# Side-chain substitutions in a minibinder against a diguanylate cyclase

The target is a diguanylate cyclase from Pseudoalteromonas, possibly a single domain of it. Enzymes of this family make the bacterial messenger cyclic di-GMP.

Target sequence: MHGSSRDKDKRQQKQASTSWLAILDIEHFKNINDQYGHICGDGVLLVLAQKMRHFFRSTDLIFRFGGEEFMIVFEPTDADSISNKMAEFIQLIRDTSFPFVENMTISAGLARISPYDFQIAVLESALLCKK

The starting binder has 72 residues and three helices: MSRNMRRLKRIASKVFMNPNLTYREGARYHDQAADVIGLLEDEGVTDEEIRALFAETRAEANAELARREAQQ

Modelled complex:
């Protein structure tokens, strides 16, 4: 749990303004709710959250924002590594068989994290991570 | 408000009152909040109640920070 204090301090200072946020959106989620009902949509969200917890690191902060958006704040690293990991996850979801839903897909975008987005990520990730 | 709800509110307040929250501090508060949320869910507190607590606490923190900036 404890890394080198000196290394973590340097990385945090260097990466604070360059930390990355991935924003994930479930394509056509409104149609899933409209066609299969709210309970089915909730099931899709639960399975997606479970897949995210298994795929991403325990140090990555994962949270839900709004009804169908998920966000990931990555431990500071380079943008190419993040892009590659997101592409791998998008493919994993395409290959995943979701209950009741055919060919579920997600889209993702990358952005720099704002201080307010990080504050929300800390608390919302704790809520999501518990379940 | 229960003891564990007060604990969660205190953690959330520390987060929202810190506009310069570092990643290490955030990870620590995340872990602390997750522990307390587990206890709250065992007590029957819903996600909606917890999100309401976060929203209330965020509004209080924003008001206090604005008050401090006005007083410089």
């Amino acid at each position: 749990m404890h890394g080198s204090s000196r290394d973590k301090d340097k990385r945090q200072q260097k990466q604070a303004s360059t930390s990355w946020l991935a924003i994930l959106d479930i394509e056509h989620f409104k149609n899933i709710n409209d066609q299969y009902g709210h309970i089915c949509g909730d099931g899709v969200l639960l399975v997606l959250a479970q897949k995210m917890r298994h795929f991403f690191r325990s140090t990555d902060l994962i949270f839900r924002f709004g009804g169908e958006e998920f966000m990931i704040v990555f431990e500071p690293t380079d943008a190419d590594s993040i892009s590659n990991k997101m592409a791998e996850f998008i493919q994993l979801i395409r290959d995943t068989s979701f209950p009741f839903v055919e060919n579920m897909t997600i889209s993702a975008g990358l952005a720099r994290i704002s201080p307010y987005d990080f504050q929300i990520a800390v608390l919302e990730s704790a809520l999501l991570c518990k379940k | 408000m229960s003891r564990n709800m007060r604990r969660l509110k205190r953690i959330a307040s520390k987060v929202f009152m810190n506009p310069n929250l570092t990643y290490r501090e955030g990870a620590r508060y995340h872990d602390q909040a997750a522990d307390v949320i587990g206890l709250l869910e065992d007590e029957g507190v819903t996600d909606e109640e917890i999100r309401a607590l976060f929203a209330e606490t965020r509004a209080e923190a924003n008001a206090e920070l604005a008050r401090r900036e006005a007083q410089q």

The site centers on a helical stretch of the target from P115 to L127, followed by K130 and K131. Beside it lie strand residues L61, V73 and F74 and loop residues T59, E75 and P76. All structures and outcomes here are computed predictions, and none comes from an assay. Each mutant is compared with the parent, the best design so far. Substitutions always refer to the binder.

Mutant 1. In V15I + A34E, the first-helix valine lies against target Q119 and L123, and the second-helix alanine against A126. Computed binding is about unchanged, so neither substitution is kept. I15 preserves the valine's contacts and E34 also reaches target C129, while binder F16 loses its backbone hydrogen bond to Q119.

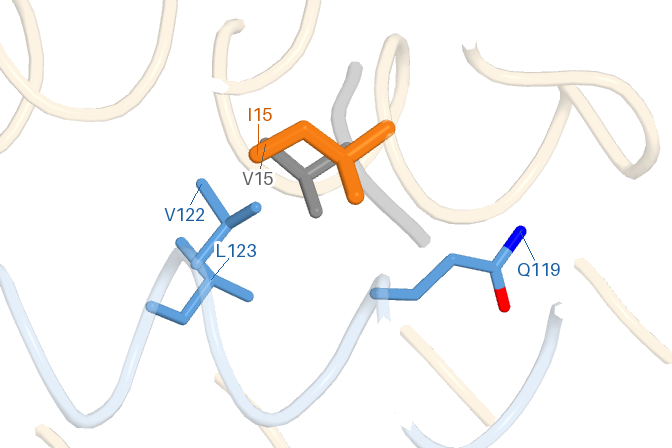
V15I beside target Q119, V122 and L123, with the old side chain gray, the new one orange and target residues blue. Throughout, dashed lines are the polar contacts of just the one model drawn; the text counts only contacts that most of the models share.

Mutant 2. F16D + R51K replaces a first-helix ring resting on target Q119 and L123, and a third-helix arginine that pairs with E124 and touches L127. The predicted effect is neutral, and the parent stays. D16 retains only the backbone bond to Q119, and K51 only the L127 contact. Neither the ring nor the salt bridge appears essential here.

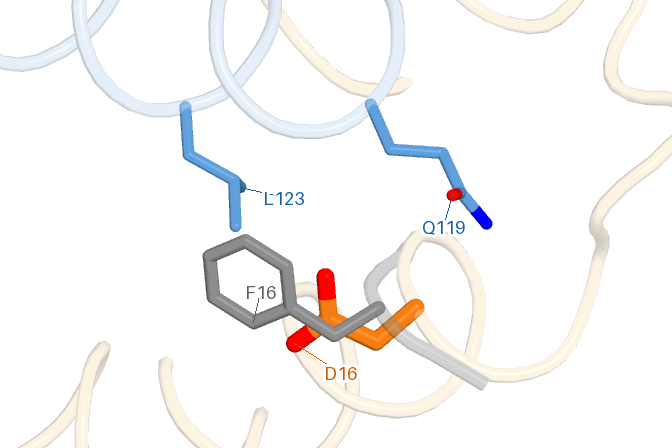
F16D with target Q119 and L123.

Mutant 3. Y23F removes the hydroxyl from a second-helix tyrosine that contacts target F74, E75, P76 and F118 and hydrogen-bonds to the backbone of T59 and E75. Computed binding holds level, and the tyrosine is retained. F23 loses those bonds but keeps the packing and adds V73, suggesting that the ring matters more than the hydroxyl.

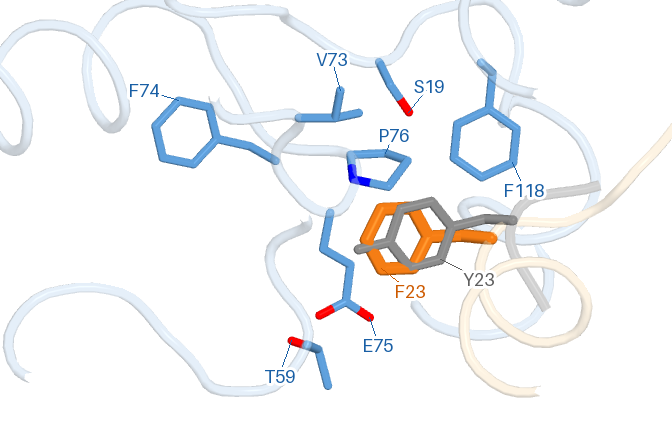
Y23F among target S19, T59, V73, F74, E75, P76 and F118.

Mutant 4. G26M + R51Y changes a second-helix glycine that grazes target F118 and V122, and the arginine paired with E124. The pair is computed to be strongly unfavorable and is dropped. No reliable binding arrangement emerges. Methionine may not fit where glycine lets the helix approach closely, although the tyrosine could also be responsible.

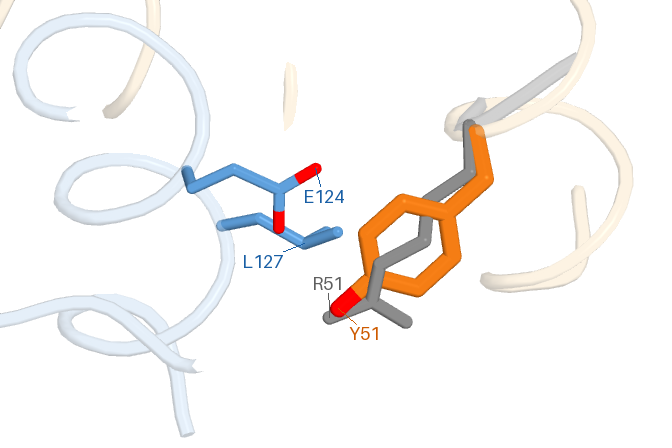
R51Y near target E124 and L127, with the mutant laid onto the parent's pose.

Mutant 5. G26Q + A34V alters the same glycine and the alanine on target A126. Computed binding goes down sharply, and the parent stands. The complex again cannot be modelled with confidence. Both mutants that enlarge position 26 fare badly, which points to crowding there, though neither isolates it.

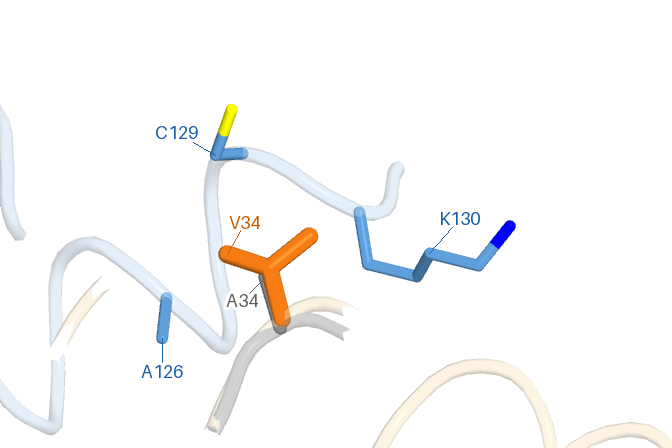
A34V near target A126, C129 and K130, with the mutant laid onto the parent's pose.

Mutant 6. V15I + H30N combines the change beside target Q119 and L123 with replacement of a second-helix histidine, which touches L61, S125 and A126 and bonds to the A126 backbone. The predicted effect is positive, and this becomes the parent. N30 bonds to the backbone of V122 instead, and binder D31 gains a salt bridge to K131. I15 keeps the old contacts, while binder F16 loses its bond to Q119. The compact amide may suit this spot better than histidine, but the two substitutions are not separated.

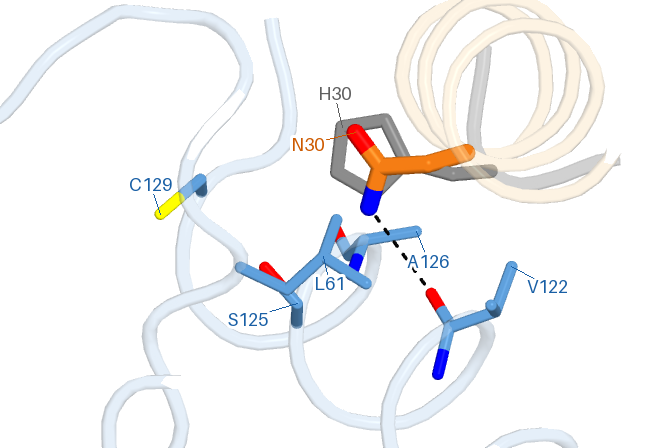
H30N with target L61, V122, S125, A126 and C129.

Mutant 7. A27L enlarges a second-helix alanine that has no consistent target contact. It is computed to be strongly favorable and is carried forward. L27 reaches target T59, probably covering surface that alanine leaves exposed. The gain comes despite the loss of a backbone hydrogen bond between binder A34 and target K131.

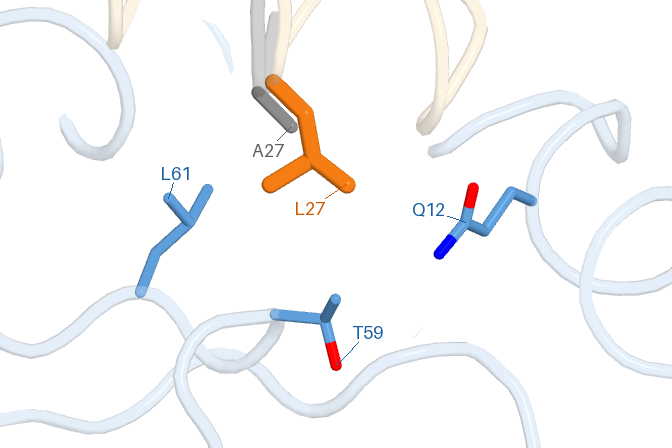
A27L with target Q12, T59 and L61.

Mutant 8. A34S adds a hydroxyl to the alanine on target A126. Computed binding is essentially unchanged, so the parent stays. S34 only brushes A126, while binder T22 and R24 pick up contacts with target K14 and Q13. The alanine's packing seems to contribute little.

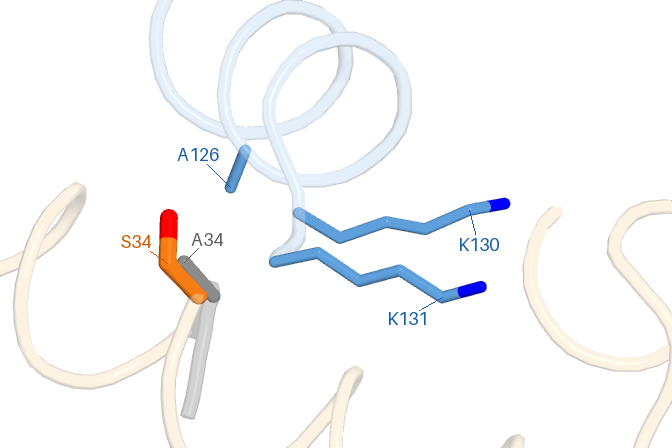
A34S with target A126, K130 and K131.

Mutant 9. L21F + N30L replaces a loop leucine on target F118 and the asparagine that touches L61 and bonds to V122. The predicted effect is strongly negative, and both are discarded. F21 extends to Q119 and V122, but L30 shifts to S125 and A126 and cannot form the side-chain hydrogen bond. Binder A12 also loses L123, and N18 its bond to Q119. The added bulk may displace the binder.

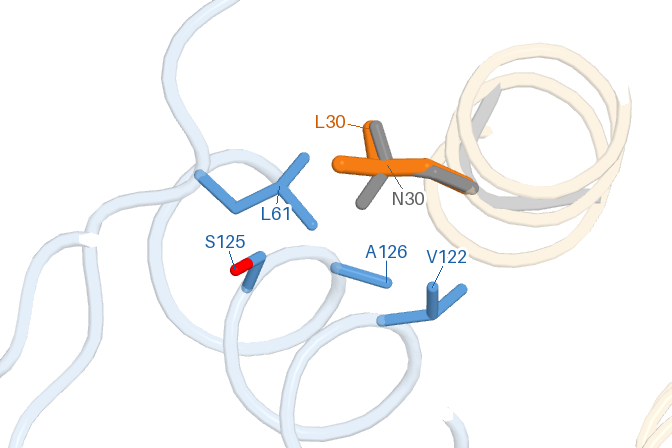
N30L with target L61, V122, S125 and A126, with the parent laid onto the mutant's pose.

Mutant 10. L27F + N30V changes the leucine on target T59 and the same asparagine. Computed binding goes down steeply, and neither is kept. F27 touches T59 and L61, while V30 meets V122, S125 and A126 without a hydrogen bond. Together with mutant 9, this suggests that position 30 needs a polar group, although both mutants also introduce a phenylalanine.

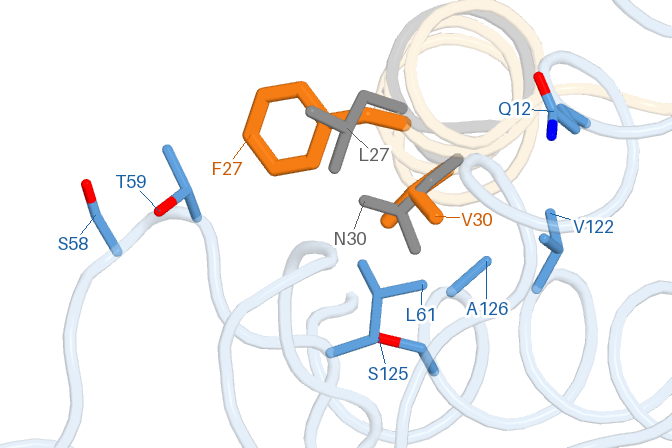
N30V + L27F with target Q12, S58, T59, L61, V122, S125 and A126.

Mutant 11. Y29H exchanges a second-helix tyrosine that makes only glancing contact with target V122. The predicted effect is negligible, and the parent remains. Histidine is just as peripheral, which probably explains the tolerance.

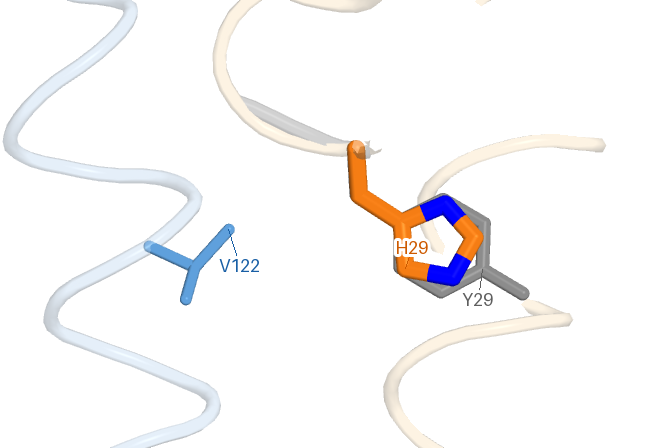
Y29H beside target V122.

Mutant 12. I50F places a ring where a third-helix isoleucine meets target L127. It is computed to be neutral and is not adopted. F50 keeps that contact, and binder F54 gains L127 as D47 loses it. Packing around this leucine seems to be redistributed with no net benefit.

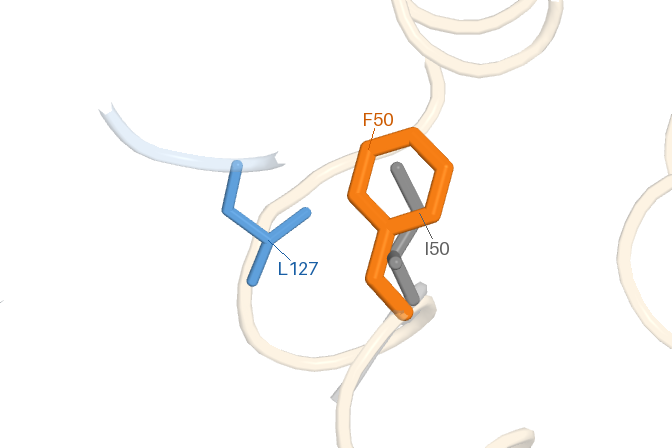
I50F beside target L127.

Mutant 13. F16Q + Y23L removes two rings. In this parent, F16 lies on target Q119, I120 and L123, while Y23 contacts L61, F74, E75, P76 and F118 and makes hydrogen bonds to the target backbone. The pair is computed to be highly unfavorable and is dropped. Q16 touches only L123, and L23 loses F74, P76 and the hydrogen bonds. Binder L27 and N30 also come away from T59 and L61. Since an earlier parent tolerates aspartate at 16 and phenylalanine at 23, losing the ring at 23 is the likelier cause.

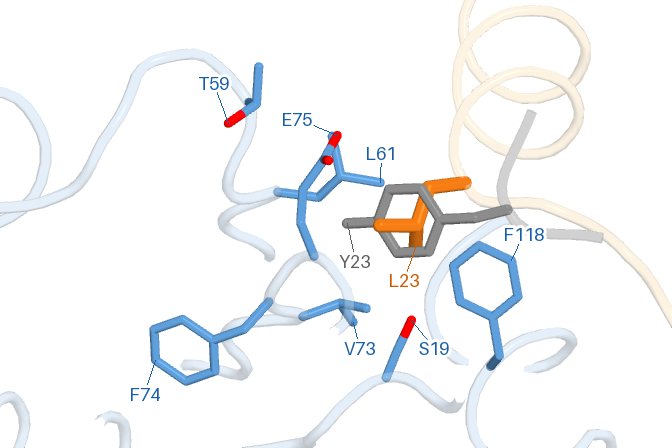
Y23L among target S19, T59, L61, V73, F74, E75 and F118.

Mutant 14. A34S + N62D changes the alanine on target A126 and a third-helix asparagine with no lasting contact. Computed binding goes up, making this the parent. S34 touches K131, and D62 lies against Y116 and hydrogen-bonds to it. Binder R58 gains bonds to Q119 and the Y116 backbone. A34S alone is neutral in mutant 8, so the benefit probably comes from D62, a good hydrogen-bond acceptor, or from the combination.

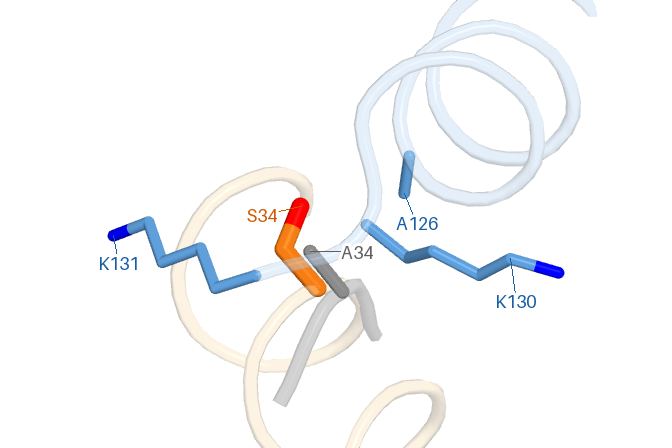
A34S with target A126, K130 and K131.

Mutant 15. A12L + F16Y enlarges two first-helix residues, the alanine on target L123 and the phenylalanine on Q119, I120 and L123. The predicted effect is severely negative, and the parent is retained. No dependable placement of the binder is found. Crowding around L123 is plausible, but either substitution could cause it.

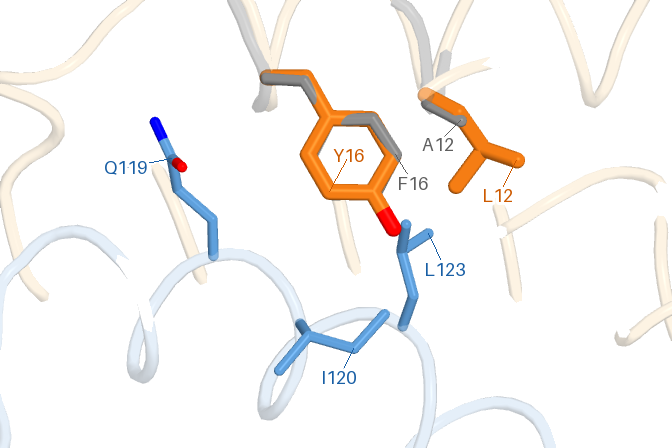
F16Y + A12L near target Q119, I120 and L123, with the mutant laid onto the parent's pose.

Mutant 16. E41D + D42K shortens a second-helix glutamate paired with target K130 and reverses the charge of its neighbor, which makes no regular contact. Computed binding stays about the same, and neither is adopted. D41 preserves the salt bridge and K42 remains out of contact, so either acid seems adequate at 41.

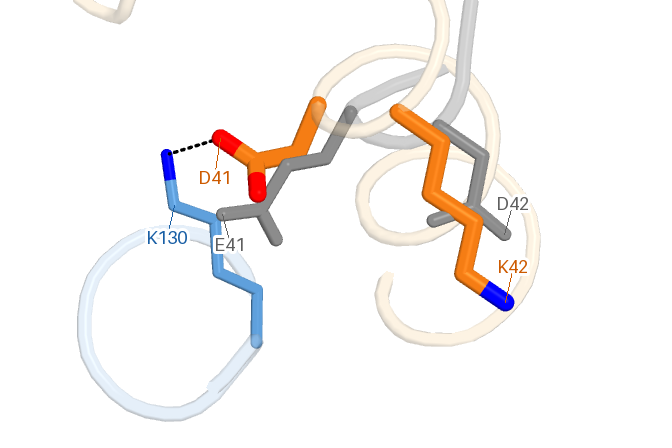
E41D + D42K with target K130.

Mutant 17. D31W replaces the second-helix aspartate paired with target K131. The predicted effect is negative, and the aspartate is kept. W31 rests against the lysine, but the salt bridges to it from binder positions 31 and 35 both disappear, as does the bond from D62 to Y116. Aromatic contact seems a poor exchange for charge pairing here.

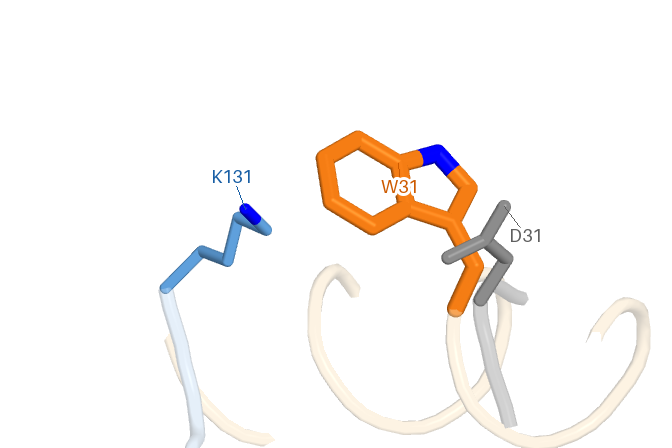
D31W beside target K131.

The best design is mutant 14, which carries V15I + A27L + H30N + A34S + N62D. It is predicted to bind far better than the starting design, with a confidently modelled interface.

Final sequence: MSRNMRRLKRIASKIFMNPNLTYREGLRYNDQASDVIGLLEDEGVTDEEIRALFAETRAEADAELARREAQQ

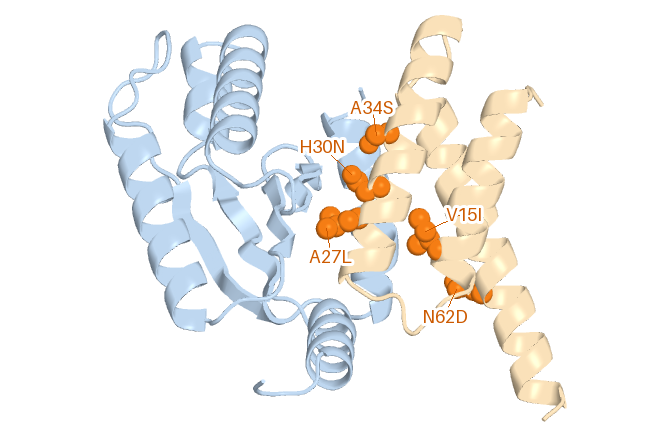
The final complex, with the target pale blue, the binder pale orange and side chains that differ from the start as orange spheres.

The predictions favor a binder that covers target L123 with A12, I15, F16 and F54, and L127 with I37 and I50. Beside this nonpolar core, they favor an aromatic ring at 23 against target F74, P76 and F118, and leucine at 27 against T59, the clearest single gain. Polar contacts complete the interface: asparagine at 30 for the target V122 backbone, acids at 31 and 41 for K131 and K130, and aspartate at 62 with R58 for Y116. Positions 29 and 42 appear tolerant.

The predictions disfavor tryptophan in place of the acid at 31. On the less direct evidence of paired substitutions, they also argue against long side chains at 26, nonpolar residues at 30, loss of the ring at 23, and enlarging 12 and 16 together.